# Redesigning an antibody against Hfq, edit by edit

The target is the RNA-binding protein Hfq from *Polycladospora coralii*, and the binder is an antibody Fv with one heavy and one light chain. Residues are numbered sequentially along each chain as shown.

Target: MAKKQLNIQEAFLSELKNKSIPCTMFLTNGFQYKGKVIGFDTYSVMLEADGKQQVVFKHVISTIVPSKKIDTRQYTG

Starting antibody: VH: QVQLQQSGDDLVKPGASVKLSCKASGYDFALYSMDWIKQRPGQGLEWIGRIVPLLRKTYYNEIFKGKATLTVDISSSTAYIQLSSLSSEDSAVYFCARNLDISESLAYWGQGTSVTVSS VL: DIQMTQSPASLSASVGETVTITCRTSGDISYKLAWYQQKQGKSPQLLVYNYDRLADGVPSRFSGSGSVTQYTLKISSLQPEDFGNYYCQHYGNLPFTFGGGTKVEIK

Predicted complex (target, then binder):
């Protein structure tokens, strides 16, 4: 079995989604969204906040900041 | 409770610079953008720009580029606007404001700082 | 940049009347519109966001409506505390822009 390819984006988003970690998403246009990642695919991230859902296309995302630390040991090798 | 406390009013001379402050409390300062708005006497509101403290990233209304410089000090939860080369058109009340969690509308406003540029 | 044309510039009304204020946009803002109330010498206060959502603590006599490029703030059963200035503002993209304002005076 070949080694799993490191994909920081996928691993980070999976951690946020699977553990329901609140985050702040900063967009390249200067907007920000706060919520929980409830899904993502190659091109999109779906956030939920206050019962409202929105899809954000990855190409407009600048930075995602989790509200609490996540385990980064798997990602920083 | 979100609170934005702005610095006291200033009387300044033409050609000088002034730096105004907006101290925030009641929320995680680094994670929310801060917007600045100008209101001249008898005129409406103008959006100057915004700063994202965590990223130190700024976005300016084109008409304020070269006039306004936005900065932050995260350790003191304070946002600043510096206005340069002051003229009578810069006499106004300046507000800092923070958006809602779920929209970019400006829900929290400082009390405003009046800048008067004397001749 | 999106231009905001607000009308009327001023109006007078009696307590109990219904008034409307209109804001026209020069382009599509995807319903990202807010209304603010500003009393003399005070900061603006958010009334309505996302064109039709009331901010917390805002009385239900305020309502927002609109479509595409025309938005309306309605004040039903005007109260003495409702006089002041009202501004629309878009946040569909940067830069944000505000309407020119409407002064509401009580007769």
């Amino acid at each position: 079995m070949a080694k799993k390819q490191l994909n920081i984006q996928e691993a980070f988003l999976s951690e946020l989604k699977n553990k329901s970690i609140p985050c702040t998403m900063f967009l390249t246009n200067g907007f920000q969204y706060k919520g929980k990642v409830i899904g993502f695919d190659t091109y999109s991230v779906m956030l939920e906040a206050d019962g409202k859902q929105q899809v954000v296309f990855k190409h407009v995302i600048s930075t995602i900041v989790p509200s609490k630390k996540i385990d980064t040991r798997q990602y920083t090798g | 409770q979100v609170q934005l406390q702005q610095s006291g009013d200033d009387l300044v001379k033409p050609g000088a610079s002034v730096k105004l402050s907006c101290k925030a409390s009641g929320y995680d300062f680094a994670l929310y953008s801060m917007d600045w708005i100008k209101q001249r006497p008898g005129q409406g509101l103008e959006w100057i720009g915004r700063i994202v403290p965590l990223l130190r990233k700024t976005y300016y209304n084109e008409i304020f580029k070269g006039k306004a410089t936005l900065t932050v000090d995260i350790s003191s939860s304070t946002a600043y606007i510096q206005l340069s080369s002051l003229s009578s058109e810069d006499s106004a009340v300046y507000f800092c404001a923070r958006n809602l969690d779920i929209s970019e509308s400006l829900a929290y406003w400082g009390q405003g700082t009046s800048v008067t540029v004397s001749s | 940049d999106i231009q905001m044309t607000q009308s009327p510039a001023s109006l007078s009304a009696s307590v109990g009347e219904t008034v409307t204020i209109t804001c026209r946009t020069s382009g599509d803002i995807s319903y990202k519109l807010a209304w603010y109330q500003q009393k003399q010498g005070k900061s603006p206060q958010l009334l309505v966001y996302n064109y039709d959502r009331l901010a917390d603590g805002v009385p239900s006599r305020f309502s927002g409506s609109g479509s595409v490029t025309q938005y309306t703030l309605k004040i039903s059963s005007l109260q003495p505390e409702d006089f002041g200035n009202y501004y629309c503002q878009h946040y569909g993209n940067l830069p944000f822009t505000f309407g020119g304002g409407t002064k509401v005076e009580i007769k």

Every structure and every binding effect described here is computed, not measured, and may be wrong.

## CDR-H1 and CDR-H2 of the heavy chain

The first parent is the starting antibody itself. The first variant carries two heavy-chain edits, p.Ser33Tyr in CDR-H1 and p.Lys57Leu in CDR-H2. In the parent, the backbone of Ser33 hydrogen-bonds to the target's Gln32, while Lys57 only grazes the target's Thr28 and Ser62. The variant is far inferior by the score, so the parent stays. Its modelled pose is too uncertain to show new contacts. Tyrosine is much bulkier than serine, and a likely reason is that it crowds the surface around Gln32, though the loss of Lys57 could also contribute.

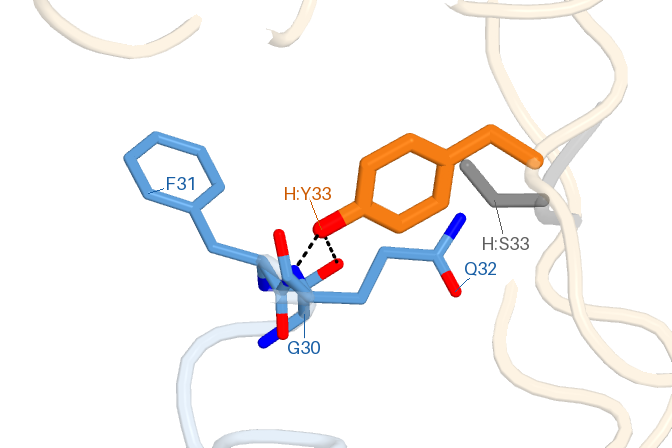
Heavy p.Ser33Tyr, with the old side chain in gray, the new one in orange and the target's Gly30, Phe31 and Gln32 in blue. These views use one predicted model apiece and draw its polar contacts as dashes; the discussion ignores those that don't recur across predictions.

The next variant pairs heavy p.Tyr59Asn, in CDR-H2, with light p.Asn93Arg, in CDR-L3. The Tyr59 side chain hydrogen-bonds to the backbone of the target's Thr28, and its ring lies against Asn29 and Gly30. Light Asn93 makes only slight contact with the target's Phe31. Together the edits are predicted to be deleterious, and the parent is kept. No dependable contacts can be read for either new residue. Asparagine is polar but has no aromatic ring, so lost packing probably matters here; the light-chain edit may share the blame.

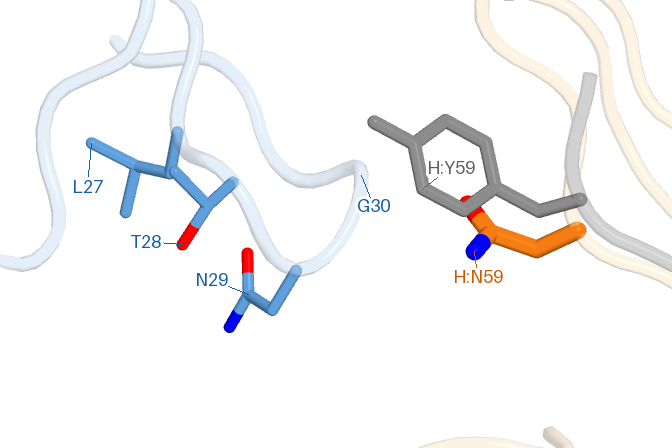
Heavy p.Tyr59Asn laid onto the parent's pose, near the target's Leu27, Thr28, Asn29 and Gly30.

Two more heavy-chain edits come together next: p.Tyr32Arg in CDR-H1 and p.Leu55Ile in CDR-H2. Tyr32 packs against the target's Lys34, and Leu55 against its Phe26. This variant is predicted to destabilize the complex, leaving the parent in place. The model gives no trustworthy position for either replacement. One plausible cause is repulsion, since arginine and Lys34 are both positively charged. Leucine to isoleucine is a gentler change, but its effect cannot be separated out.

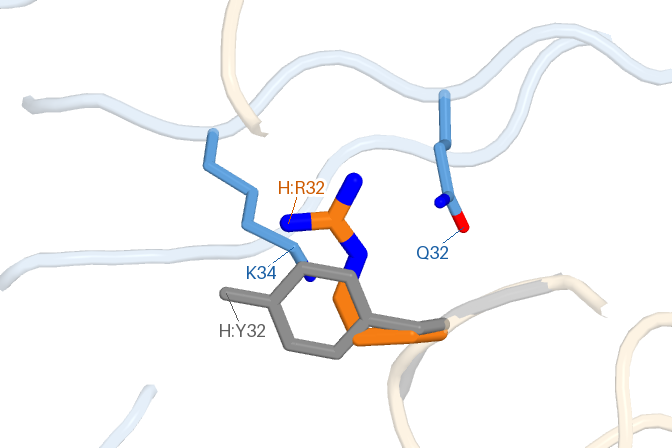
Heavy p.Tyr32Arg laid onto the parent's pose, near the target's Gln32 and Lys34.

Heavy p.Arg50Tyr, in CDR-H2, is a single edit. The Arg50 side chain hydrogen-bonds to the backbone of the target's Gly30. The variant is inferior by the score, and the parent carries on. Its new contacts cannot be resolved with any confidence. Tyrosine is uncharged and shorter than arginine, so it may fail to replace that hydrogen bond.

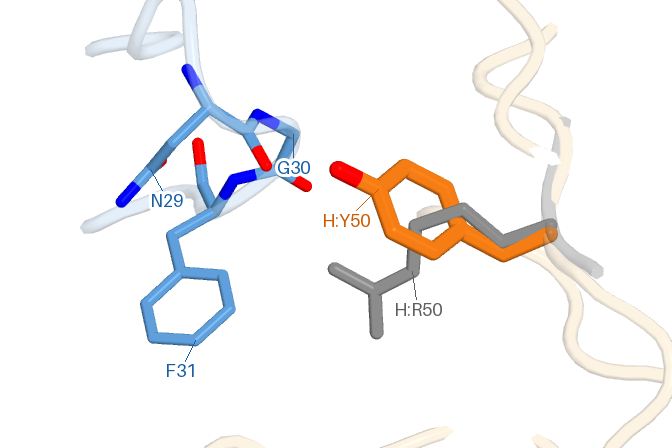
Heavy p.Arg50Tyr laid onto the parent's pose, near the target's Asn29, Gly30 and Phe31.

The following variant returns to position 33 with heavy p.Ser33Asp, alongside light p.Asn93Asp. As before, the parent's Ser33 contacts the target's Gln32 through its backbone, and light Asn93 barely reaches Phe31. The pair is predicted to be strongly deleterious, so neither edit is kept. The predicted pose is again unreliable. Aspartate is not much larger than serine, which points to charge as the likelier problem: each edit adds a negative charge beside an uncharged target residue.

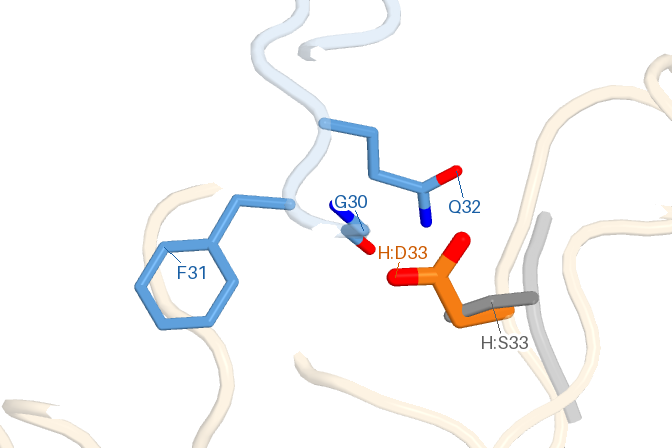
Heavy p.Ser33Asp laid onto the parent's pose, near the target's Gly30, Phe31 and Gln32.

Three heavy-chain edits follow: p.Leu31Glu and p.Tyr32Phe in CDR-H1, and p.Lys57Ala in CDR-H2. Leu31 packs on the target's Val65, and its backbone hydrogen-bonds to Lys34. Tyr32 packs on that same lysine, and Lys57 lightly touches Thr28 and Ser62. The variant is predicted to destabilize the complex severely, and the parent remains. Its contacts are left undefined. Glutamate would put a charge where leucine meets greasy Val65, a reasonable suspect, but the three edits are not tested apart.

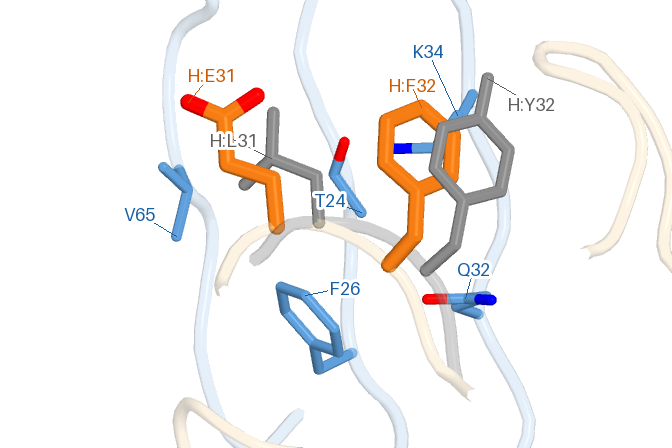
Heavy p.Leu31Glu and p.Tyr32Phe, near the target's Thr24, Phe26, Gln32, Lys34 and Val65.

## CDR-L3 of the light chain

Here the only edit is light p.Gly92Lys. Gly92 sits at the rim of the interface, with just a slight touch on the target's Phe31. The variant is superior by the score and becomes the new parent. Lys92 has the same marginal contact with Phe31 that glycine had, so the contacts do not explain the gain.

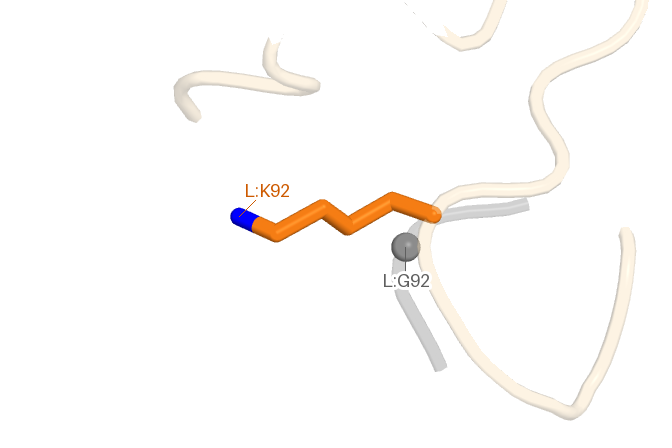
Light p.Gly92Lys, with no target residue close enough to be drawn.

## CDR-H2 around position 59

With Lys92 in place, the next edit is heavy p.Tyr59Phe, which removes only the hydroxyl group. In this parent, the Tyr59 side chain hydrogen-bonds to the backbone of the target's Thr28 and Gly30 while packing on Asn29 and Gly30. The edit is predicted to be neutral, and the parent is retained. Phe59 loses the hydrogen bonds but keeps the packing, which suggests that the ring does most of the work here.

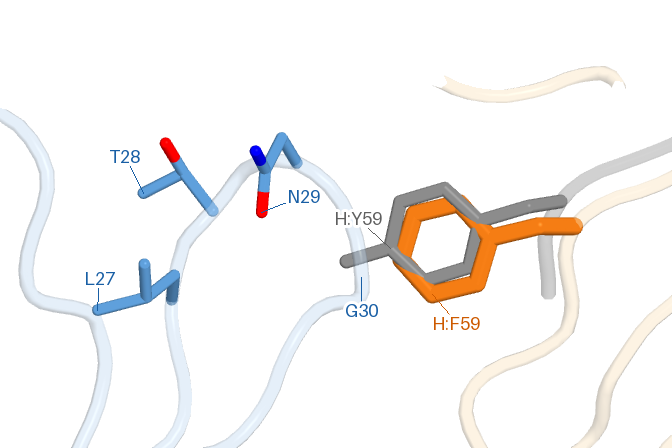
Heavy p.Tyr59Phe, near the target's Leu27, Thr28, Asn29 and Gly30.

The same p.Tyr59Phe is then combined with p.Ile102Phe in CDR-H3 of the heavy chain. Tyr59 has the contacts just described, and Ile102 only brushes the target's Asp50. By the score, this variant is level with the parent, which again stays. Phe59 still packs on Asn29 and Gly30, and Phe102 now packs on Ala49 and Asp50. The larger aromatic side chain plausibly covers more surface, yet that extra contact brings no clear predicted benefit.

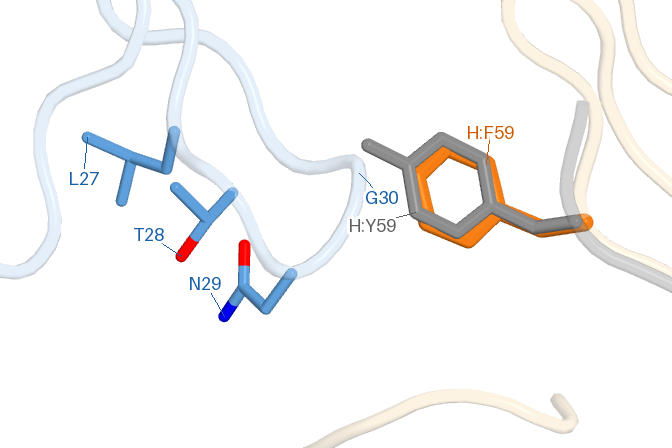
Heavy p.Tyr59Phe in the variant that also carries p.Ile102Phe, near the target's Leu27, Thr28, Asn29 and Gly30.

Another variant keeps p.Tyr59Phe and adds two CDR-H2 edits, p.Leu54Ser and p.Leu55Ser. Leu54 slightly touches the target's Phe26 and Val65, Leu55 packs on Phe26 and Thr63, and Tyr59 is as before. The trio is predicted to stabilize the complex, and all three edits go into the new parent. The serines themselves make only light contacts, Ser54 with Phe26, Thr63 and Val65, and Ser55 with Thr63. Phe59 now packs on Thr28 as well as Asn29 and Gly30. In CDR-H1, the Leu31 backbone gains a hydrogen bond to Thr24, Leu31 packs on Ser67, and the Ser33 side chain hydrogen-bonds to Gln32. Since p.Tyr59Phe alone is neutral, the serines probably matter, perhaps because the smaller side chains let CDR-H1 settle closer. Their separate shares are unknown.

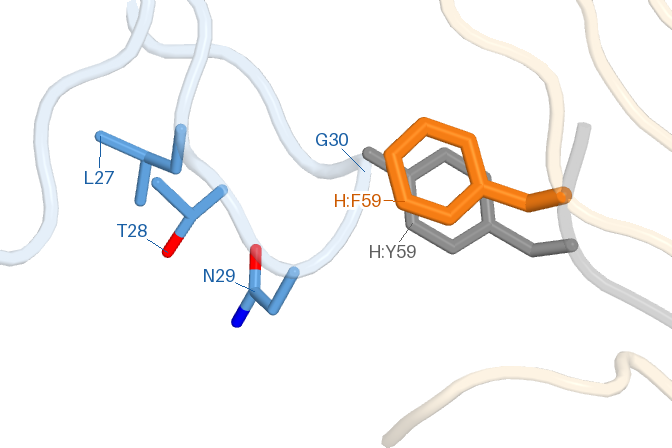
Heavy p.Tyr59Phe in the variant that also carries p.Leu54Ser and p.Leu55Ser, near the target's Leu27, Thr28, Asn29 and Gly30.

## CDR-H1 and its neighbours

The next variant joins heavy p.Ser33Thr with p.Ile102Phe. Ser33 now has its side-chain hydrogen bond to the target's Gln32, and Ile102 still only grazes Asp50. The pair is superior by the score, and both edits are carried forward. Thr33 keeps the side-chain hydrogen bond, adds one from its backbone to Gln32, and packs on Phe26 and Gln32. Phe102 packs on Lys34, Ala49 and Asp50. Threonine probably suits the site because it adds a small greasy methyl while keeping serine's hydroxyl, but the credit cannot be divided between the two edits.

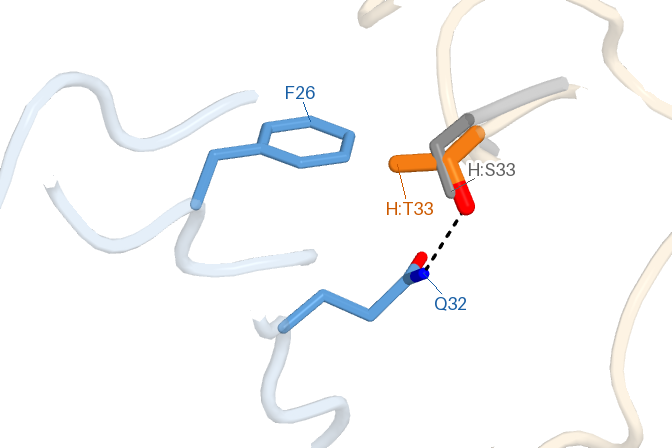
Heavy p.Ser33Thr, near the target's Phe26 and Gln32.

Position 33 changes again, alone, with heavy p.Thr33Arg. At stake are the new threonine's packing on Phe26 and Gln32 and its two kinds of hydrogen bond to Gln32. The edit is predicted to be highly deleterious, and threonine stays. No reliable contacts emerge for Arg33. Arginine is both long and charged, so it likely fits poorly where compact threonine sat.

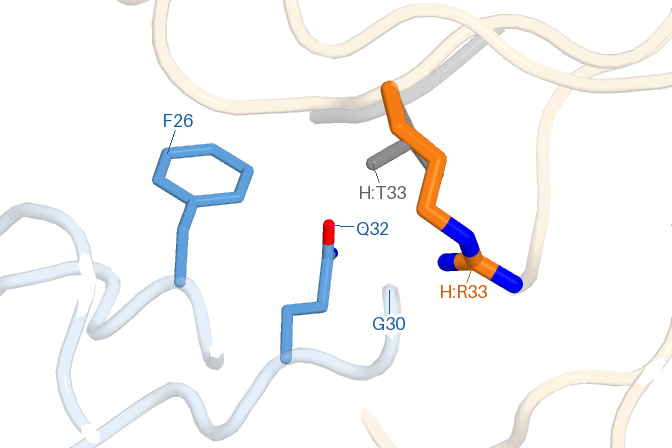
Heavy p.Thr33Arg, near the target's Phe26, Gly30 and Gln32.

Three heavy-chain edits come next: p.Tyr32Glu in CDR-H1, with p.Ser54Leu and p.Phe59Ala in CDR-H2. Tyr32 packs on the target's Lys34, Ser54 lightly touches Phe26, Thr63 and Val65, and Phe59 packs on Thr28, Asn29 and Gly30. The variant is far inferior by the score and is set aside. Its pose is not trustworthy. Alanine removes the ring at position 59, a likely part of the loss. Glutamate's charge is opposite to that of Lys34, but any attraction does not rescue the combination.

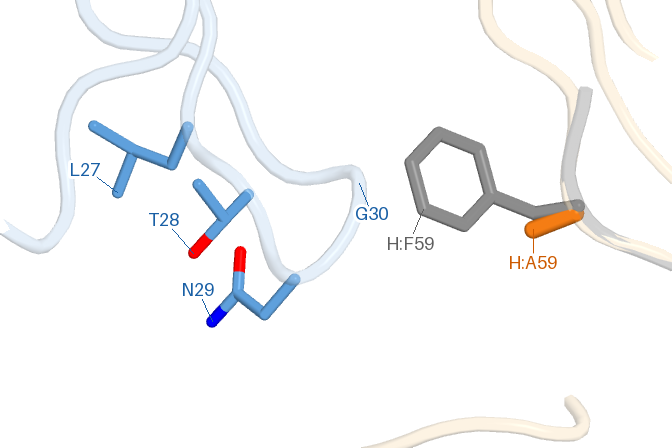
Heavy p.Phe59Ala laid onto the parent's pose, near the target's Leu27, Thr28, Asn29 and Gly30.

Another triple combines heavy p.Leu31Asn and p.Tyr32Met with light p.Tyr91Val. The Leu31 backbone hydrogen-bonds to the target's Thr24 and Lys34, and its side chain packs on Val65 and Ser67. Tyr32 packs on Lys34, while light Tyr91 scarcely meets Phe31. Together these edits are predicted to destabilize the complex greatly, so the parent is unchanged. The new contacts remain unclear. Polar asparagine is probably a poor match for Val65, and methionine lacks tyrosine's ring, but neither effect is isolated.

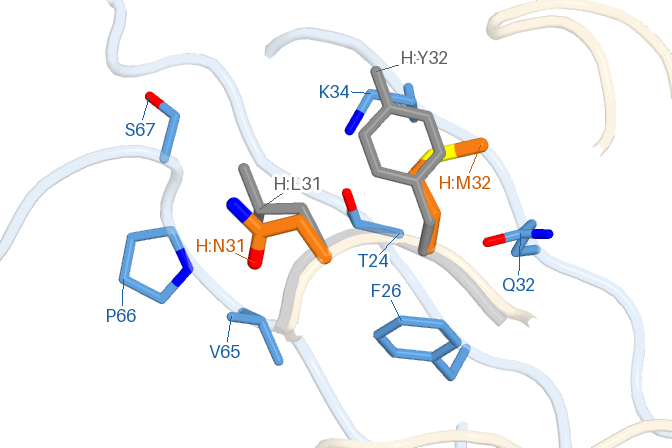
Heavy p.Leu31Asn and p.Tyr32Met, near the target's Thr24, Phe26, Gln32, Lys34, Val65, Pro66 and Ser67.

Heavy p.Thr33Lys is again a single edit, replacing the threonine that packs on Phe26 and Gln32 and hydrogen-bonds to Gln32 through both backbone and side chain. It is predicted to be severely deleterious, and the parent stands. Lys33 does have readable contacts: it packs on Gly30, Phe31 and Gln32 and keeps a side-chain hydrogen bond to Gln32. However, the backbone hydrogen bond and the packing on Phe26 disappear. Elsewhere, heavy Asn99 loses its hydrogen bond to Gln32, and light Leu94 its packing on Gly30. The longer, charged side chain seems to disturb its surroundings more than its own contacts repay.

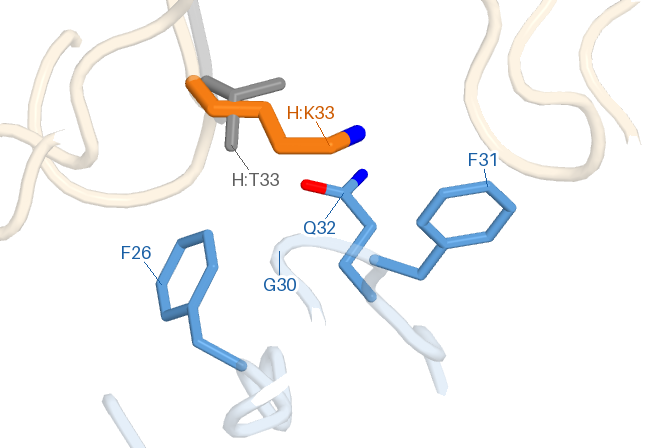
Heavy p.Thr33Lys, near the target's Phe26, Gly30, Phe31 and Gln32.

## The whole interface

The best design overall is the variant that introduced heavy Thr33 and Phe102. It also carries heavy Ser54, Ser55 and Phe59 and light Lys92, and is far superior to the starting antibody by the score.

Final antibody: VH: QVQLQQSGDDLVKPGASVKLSCKASGYDFALYTMDWIKQRPGQGLEWIGRIVPSSRKTFYNEIFKGKATLTVDISSSTAYIQLSSLSSEDSAVYFCARNLDFSESLAYWGQGTSVTVSS VL: DIQMTQSPASLSASVGETVTITCRTSGDISYKLAWYQQKQGKSPQLLVYNYDRLADGVPSRFSGSGSVTQYTLKISSLQPEDFGNYYCQHYKNLPFTFGGGTKVEIK

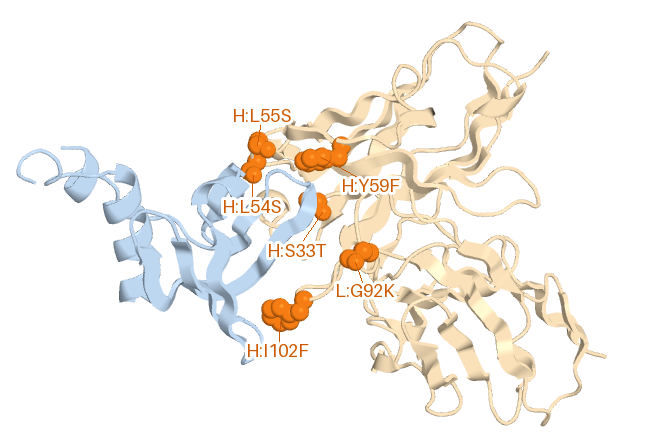
The whole final complex, with the target in pale blue, the antibody in pale orange and the side chains that differ from the start as orange spheres.

## What this target wants from a binder

The clearest lesson is at heavy position 33, beside the target's Phe26 and Gln32. The predictions favor a small, uncharged side chain with a hydroxyl, threonine above all. Arginine and lysine each fail there alone, and tyrosine and aspartate fail in pairs.

At heavy 59, they favor an aromatic ring against Thr28, Asn29 and Gly30. Phenylalanine serves about as well as tyrosine, while variants with asparagine or alanine do worse, though always with other edits present. At heavy 50, arginine is preferred to tyrosine, the only alternative tried, probably for its hydrogen bond to the Gly30 backbone.

Evidence is less direct at heavy 31 and 32. Keeping leucine near Val65 and tyrosine on Lys34 looks prudent, as every variant that changes them loses, but always in combination. Serines at heavy 54 and 55 and phenylalanine at heavy 102 belong to winning combinations, without proof of what each contributes. Lysine at light 92 helps on its own, for reasons the contacts do not reveal.

Heavy Glu104, which hydrogen-bonds to the Gln32 backbone, and light Leu94 and Phe96, which pack on Phe31, were never edited. Leaving them alone is the cautious choice. Above all, the predictions advise against bulk or charge at heavy 33, and against giving up the ring at heavy 59.